User: A loop tryptophan marks this site on a bacterial CIA30 family protein, the target of a 65-residue minibinder.

Target: MAAEPLVLDDRRDPGLGANNGATHGATWRAVTDTVMGGVSRARLEPARVEGRPCLRLTGEVSLENDGGFAQASLDLDRHGPLDARDYAGVEIEVYGNGETYNLHLRTADTRIVWQSYRASFAAPPAWQTLRLPFAAFRPHRIDVPLDLSALRRIGLVAIGREMRVDLCIARLSLYP

Starting binder: MPKTLSQLIKERFGDDYLDIPDGLAYELARSGNAAKLAEELNAEDIREWSDREFYDFVERVLRAA

Backbone model:
Amino acid sequence: MAAEPLVLDDRRDPGLGANNGATHGATWRAVTDTVMGGVSRARLEPARVEGRPCLRLTGEVSLENDGGFAQASLDLDRHGPLDARDYAGVEIEVYGNGETYNLHLRTADTRIVWQSYRASFAAPPAWQTLRLPFAAFRPHRIDVPLDLSALRRIGLVAIGREMRVDLCIARLSLYP
Amino acid sequence: MPKTLSQLIKERFGDDYLDIPDGLAYELARSGNAAKLAEELNAEDIREWSDREFYDFVERVLRAA
């Protein structure tokens, strides 16, 4: 049992130098289906919403050209996979636009690029602190349990339908 | 006419096509290998491939780059 949360990104951290750099030292990457021929759009920028600094993912998911996703993802494995066994889940502080978004976790077991463990959350247009317990993540095209000793990536993903993307993230952590 | 990766994935996986691309897209954005993968997949008839055949082919192309 960890005594304190593990902070992956806190946008109040004055040590952040790069726009997309996270507190934990990795860099957020925004990716859409355009790399594969789709037309979805995404942009990731520092912002301030209702007085709180945050990293804002904006854009639009389109199903045209067989696309249908936009994401902001953060690698967790700079020095090997991240051991999360002392934590109960993921905590996020967000300001959304009323849409539902997803967290996708990848581990040492998700060796095939389309495998993940997934959970969804609604993001209303208000600051919310949300906790997604690891137990709520469901395997996606993988048949082994989530290995908390070996996290490699976390993604914030809008997928599966036409939608406007607007989600500002003030803090991302693992909670005890 | 060459097909996009999204089109190829839709043809292979049908209604489940969105199960595949978000993780693949992340790796392609990191590597810059999307055009190479599209070219190599267009040279094949992938409609009847097993999931394992598709995985092995994609992994081979991504690793070689």

How is each candidate judged?

Advisor: Against the baseline, the best design so far. All structures and effects come from computation, not experiment.

User: Does the binder mutation pair p.Asp19His and p.Tyr26Ser raise, lower or preserve binding?

Advisor: It sharply lowers predicted binding. His19 loses aspartate's salt bridge to target Arg141. Ser26 hydrogen-bonds to target Gln71 but gives up tyrosine's contacts with Arg29, Ser73, Asp75 and Arg153. Either loss could be responsible.

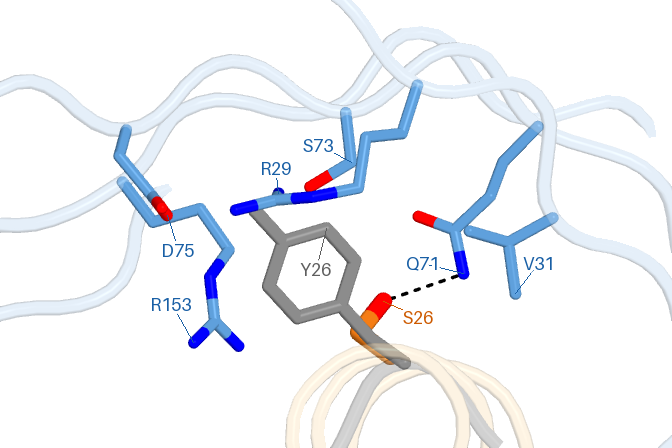
p.Tyr26Ser, old side chain gray and new orange, with target Arg29, Gln71 and Asp75 in blue. Throughout, dashed lines are the polar contacts of just the one model drawn; the text goes by what most predictions agree on, which may be fewer bonds.

User: How does p.Tyr17His with p.Ala34Met compare with the baseline?

Advisor: It falls far short in predicted affinity. His17 only grazes target Asp66 and loses tyrosine's hydrogen bond to the Gly67 backbone. Met34, like alanine, touches target Val35. Their effects aren't separated.

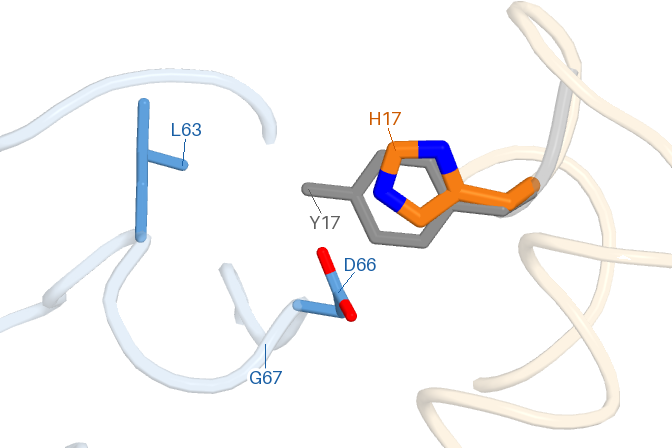
p.Tyr17His with target Leu63, Asp66 and Gly67.

User: Does p.Ala29Pro leave the target bound more firmly?

Advisor: No, far less firmly, as modelled. Ala29 rests against target Val31, while this candidate has no reliable placement. Proline, lacking a backbone NH, probably disrupts the binder's second helix.

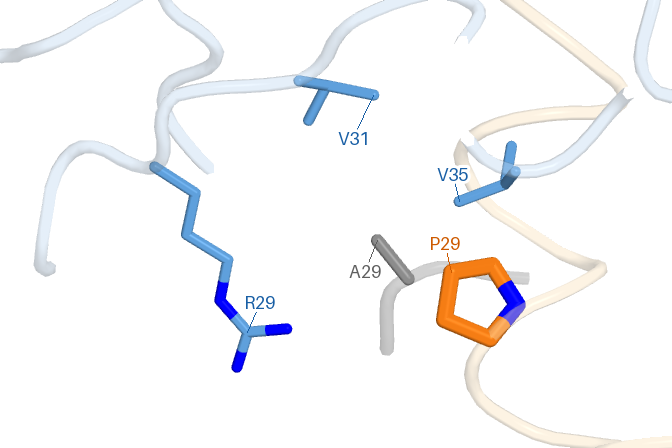
p.Ala29Pro with target Arg29, Val31 and Val35.

User: What does p.Tyr55Leu do to binding?

Advisor: It lowers predicted binding. From the fourth helix, both side chains reach target Ile112 and Trp114, but an aromatic ring may cover them better.

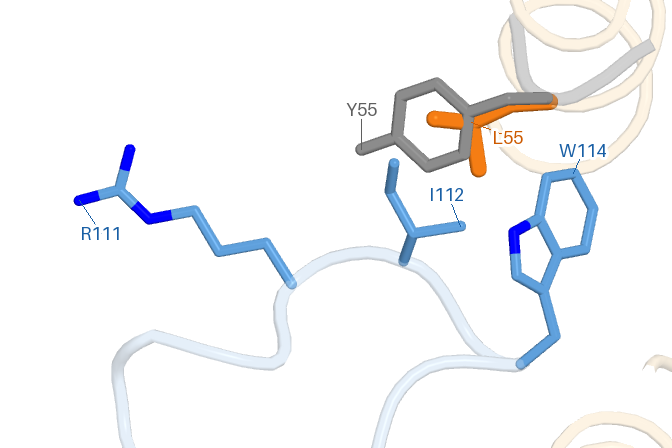
p.Tyr55Leu with target Ile112 and Trp114.

User: How does p.Leu28Trp compare?

Advisor: Its computed affinity falls far short. Leu28, on the second helix, just brushes target Val35 and Met36. With tryptophan, no dependable binding arrangement emerges, suggesting too little room.

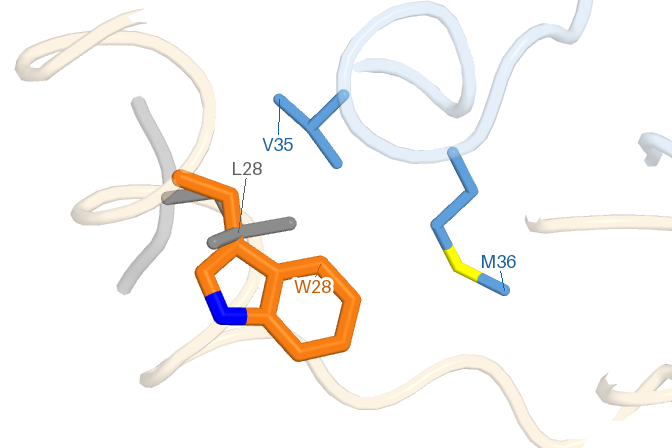
p.Leu28Trp with target Val35 and Met36.

User: Is the hold firmer with p.Asp22Leu?

Advisor: Yes, it is predicted to be firmer, and this becomes the baseline. Asp22 hydrogen-bonds to target His104 and pairs with Arg118. Leucine trades those for nonpolar contacts with target Val157 and Ile159, keeping Phe69 and the backbone bond to Gln71. This greasy patch probably suits a side chain that sheds water more easily than a carboxylate.

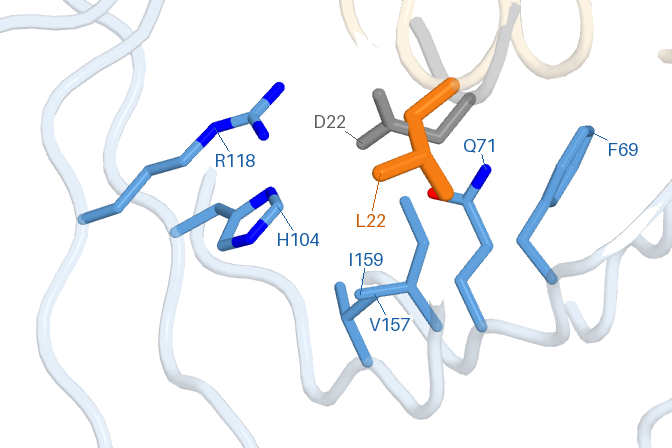
p.Asp22Leu with target Phe69, Gln71, Val157 and Ile159.

User: Does p.Ser6Val raise, lower or preserve binding?

Advisor: It lowers modelled binding. In the first helix, valine keeps the backbone-to-backbone bond with target Met36 but lacks the hydroxyl for serine's additional hydrogen bond there. New contact with target Gly37 apparently doesn't compensate.

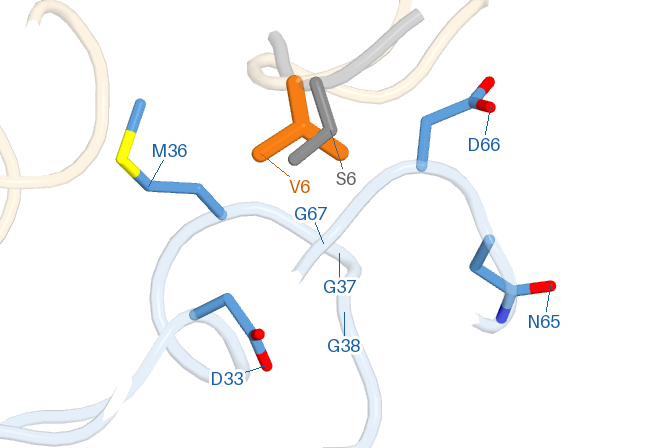
p.Ser6Val with target Met36, Gly37 and Asp66.

User: Where does p.Leu5Phe with p.Leu22Phe stand?

Advisor: Below the baseline in predicted affinity. Phe22 adds contact with target His104, but Phe5 scarcely reaches Met36, and binder positions 5 and 6 lose their hydrogen bonds to that target residue. Neither mutation can be singled out here.

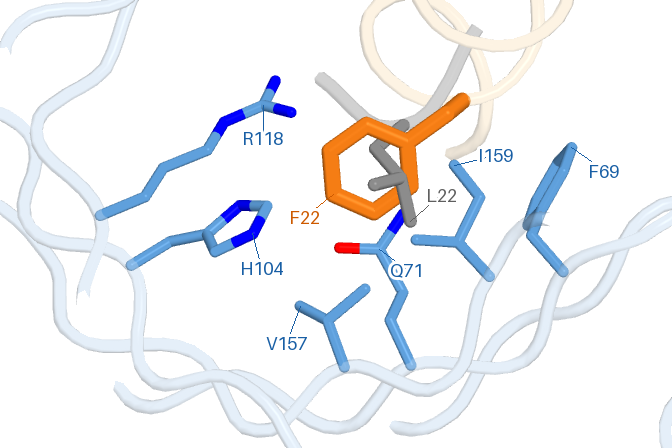
p.Leu22Phe with target Phe69, His104 and Ile159.

User: Does p.Ser6Asn tighten the hold?

Advisor: No, the computed hold is much looser. Asparagine keeps serine's bonds to target Met36 and adds others to the Asn65 and Asp66 backbones, so the contacts don't explain the drop.

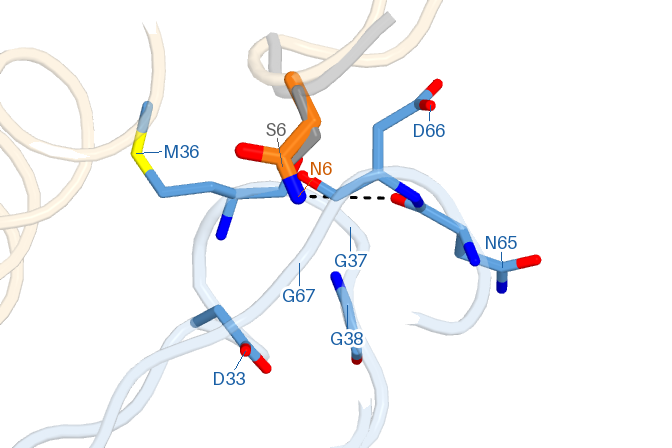
p.Ser6Asn with target Met36, Asn65 and Asp66.

User: Which way do p.Lys10Glu and p.Phe13Arg together move binding?

Advisor: Steeply down, in the prediction, with no trustworthy docked position. In the baseline's first helix, Lys10 touches target Asp66 and Phe13 skims target Arg141. Each mutation would bring like charges together, so repulsion is plausible.

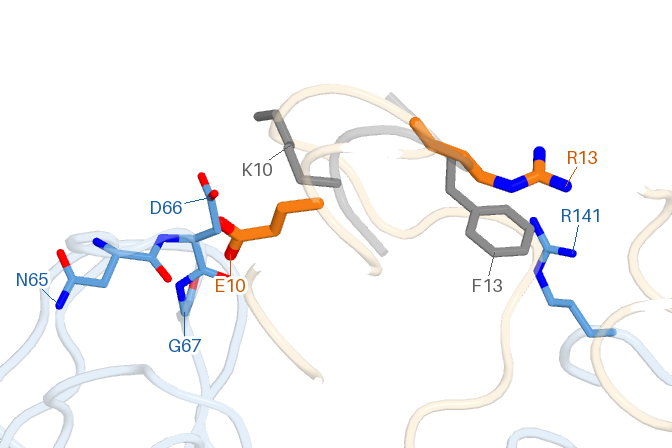
p.Lys10Glu and p.Phe13Arg, laid onto the earlier design's pose, with target Asp66 and Arg141.

User: How does p.Ile20Leu measure up?

Advisor: It falls far short in modelled affinity. Both isomers touch target Trp114 and Arg141, but binder Asp51 loses its salt bridge to Arg141. The altered branching may unsettle this corner.

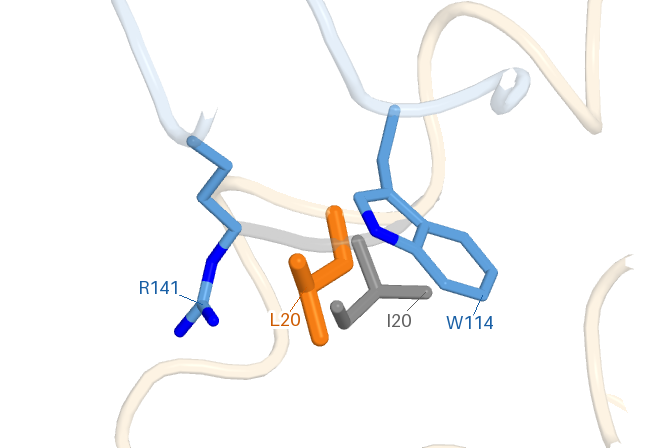
p.Ile20Leu with target Trp114 and Arg141.

User: Is the target held more firmly with p.Arg30Thr?

Advisor: No, much less firmly, by prediction. Threonine keeps arginine's contact with target Arg29, yet binder Asp19 loses its bonds to target His140 and Arg141. The cost may be indirect.

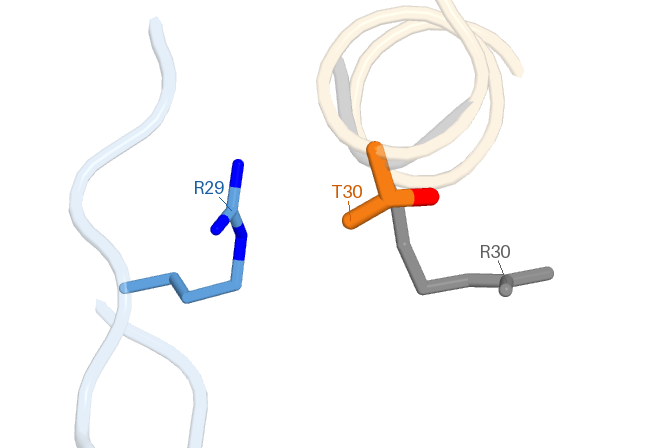
p.Arg30Thr with target Arg29.

User: Does p.Ser6Asn with p.Pro21Gln raise, lower or preserve binding?

Advisor: It raises predicted binding, and both join Leu22 in the baseline. Gln21 keeps proline's contacts with target Met36 and Phe69 and adds a hydrogen bond to the Asp66 backbone. Asn6 bonds to the backbones of target Met36 and Asn65, while binder Leu5 lets go of Met36. Since Asn6 alone does badly, Gln21 appears to make the difference, though it may depend on that partner.

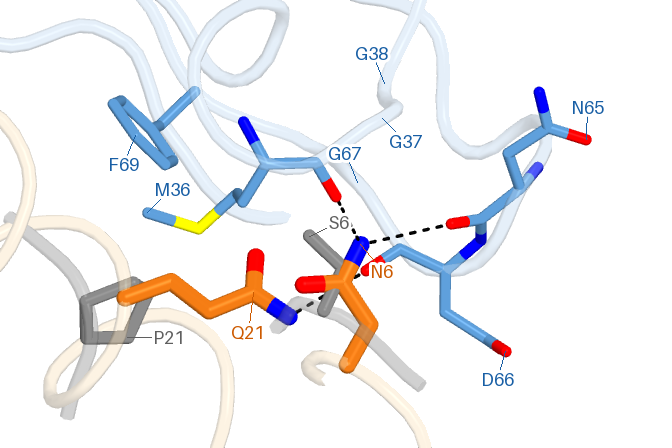
p.Ser6Asn and p.Pro21Gln with target Met36, Asn65, Asp66 and Phe69.

User: How does p.Phe54Ala with p.Tyr55Val compare with that baseline?

Advisor: Its expected affinity is far lower. Ala54 nearly loses target Trp114, and Val55 keeps Ile112 and Trp114 but not Val113. Shrinking both rings probably leaves this nonpolar target loop poorly covered.

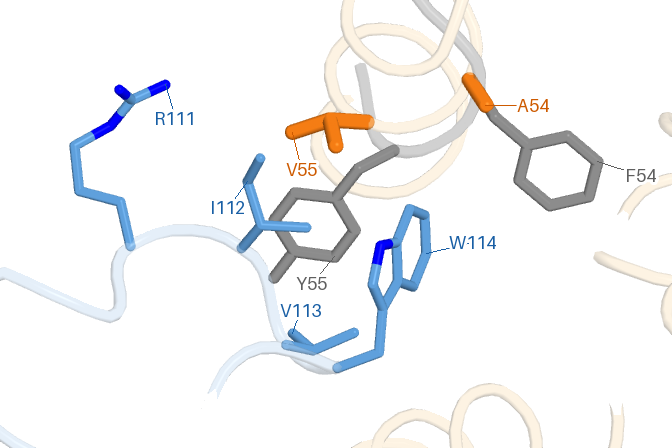
p.Phe54Ala and p.Tyr55Val with target Ile112, Val113 and Trp114.

User: Does p.Leu22Phe alone give a firmer hold?

Advisor: No, a far weaker one is predicted. The ring retains leucine's neighbors and adds target His104, but the backbone bond to Gln71 disappears. Both Phe22 candidates lose ground, suggesting the ring is too bulky.

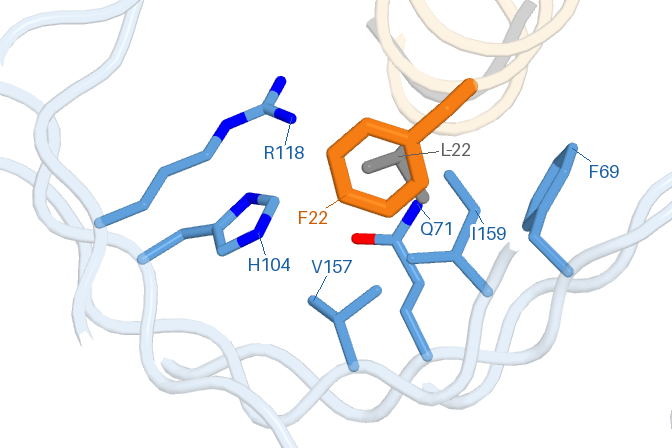
p.Leu22Phe with target Phe69, Gln71 and His104.

User: What do p.Gln21Leu and p.Tyr26Ala together do to binding?

Advisor: They roughly preserve predicted binding, and the baseline stays. Leu21 keeps target Met36 but loses Phe69 and the Asp66 bond, while Ala26 gives up target Arg29 and Ser73. The contacts don't explain this tolerance, but glutamine's hydrogen bond seems dispensable in this pairing.

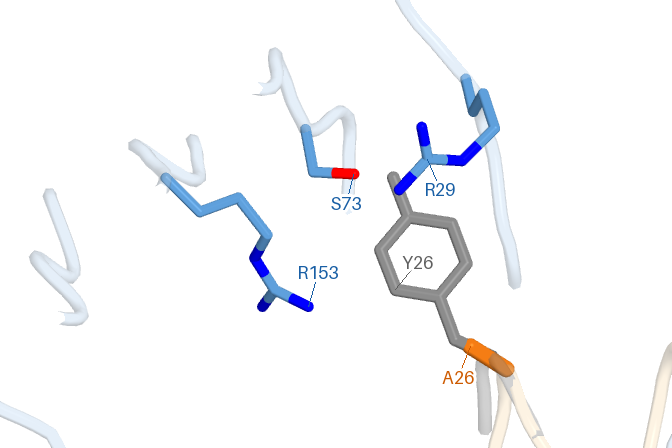
p.Tyr26Ala with target Arg29, Ser73 and Arg153.

User: How does p.Arg30Gln with p.Arg52Met compare?

Advisor: It falls far short in computed affinity. Gln30 gains a hydrogen bond to target Arg29, where the baseline's Arg30 has no lasting contact, and Met52 touches target Ile112 as arginine does. Elsewhere, binder Gln21 loses target Phe69, but the local contacts offer no clear cause.

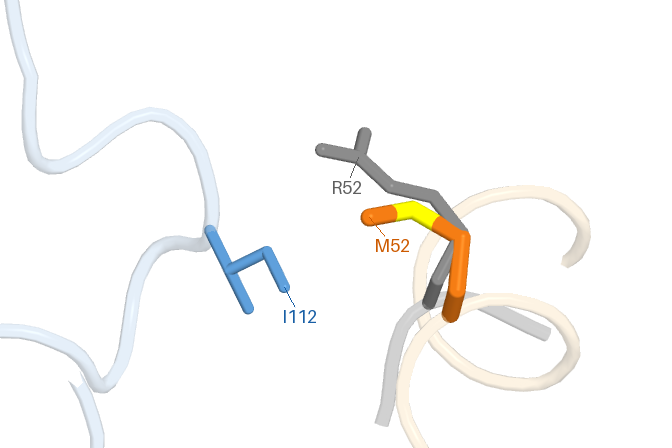
p.Arg52Met with target Ile112.

User: Which design is best overall?

Advisor: The one carrying p.Ser6Asn, p.Pro21Gln and p.Asp22Leu. Its interface is confidently modelled, and it is predicted to bind far better than the start.

Its sequence: MPKTLNQLIKERFGDDYLDIQLGLAYELARSGNAAKLAEELNAEDIREWSDREFYDFVERVLRAA

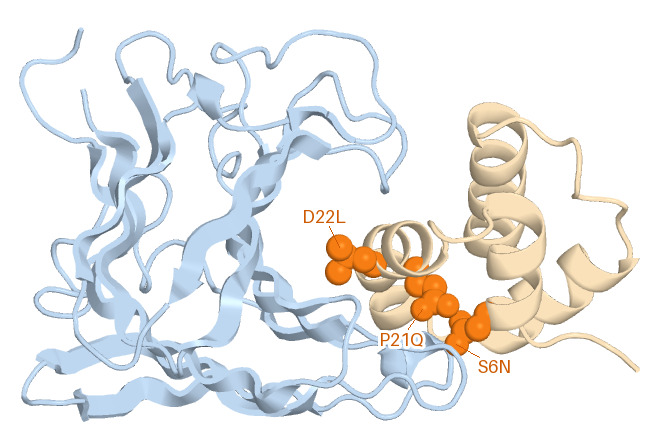
The final complex, target pale blue and binder pale orange, with side chains that differ from the start as orange spheres.

User: What does this target want from a binder?

Advisor: The predictions favor a second helix that sets a medium-sized aliphatic residue, Leu22, against target Phe69, Val157 and Ile159, in preference to aspartate or phenylalanine. They favor Gln21 with Asn6 beside target Met36 and Asp66, and binder Ile20 plus the aromatic pair Phe54 and Tyr55 around target Trp114. The preferred design also matches charges: binder Lys10 meets target Asp66, and binder Asp16, Asp19 and Asp51 meet target Arg118 or Arg141.

On the binder, they disfavor proline at 29, tryptophan at 28, valine or asparagine at 6 while Pro21 remains, and the Glu10 and Arg13 combination. They also favor keeping Arg30, despite its sparse contacts.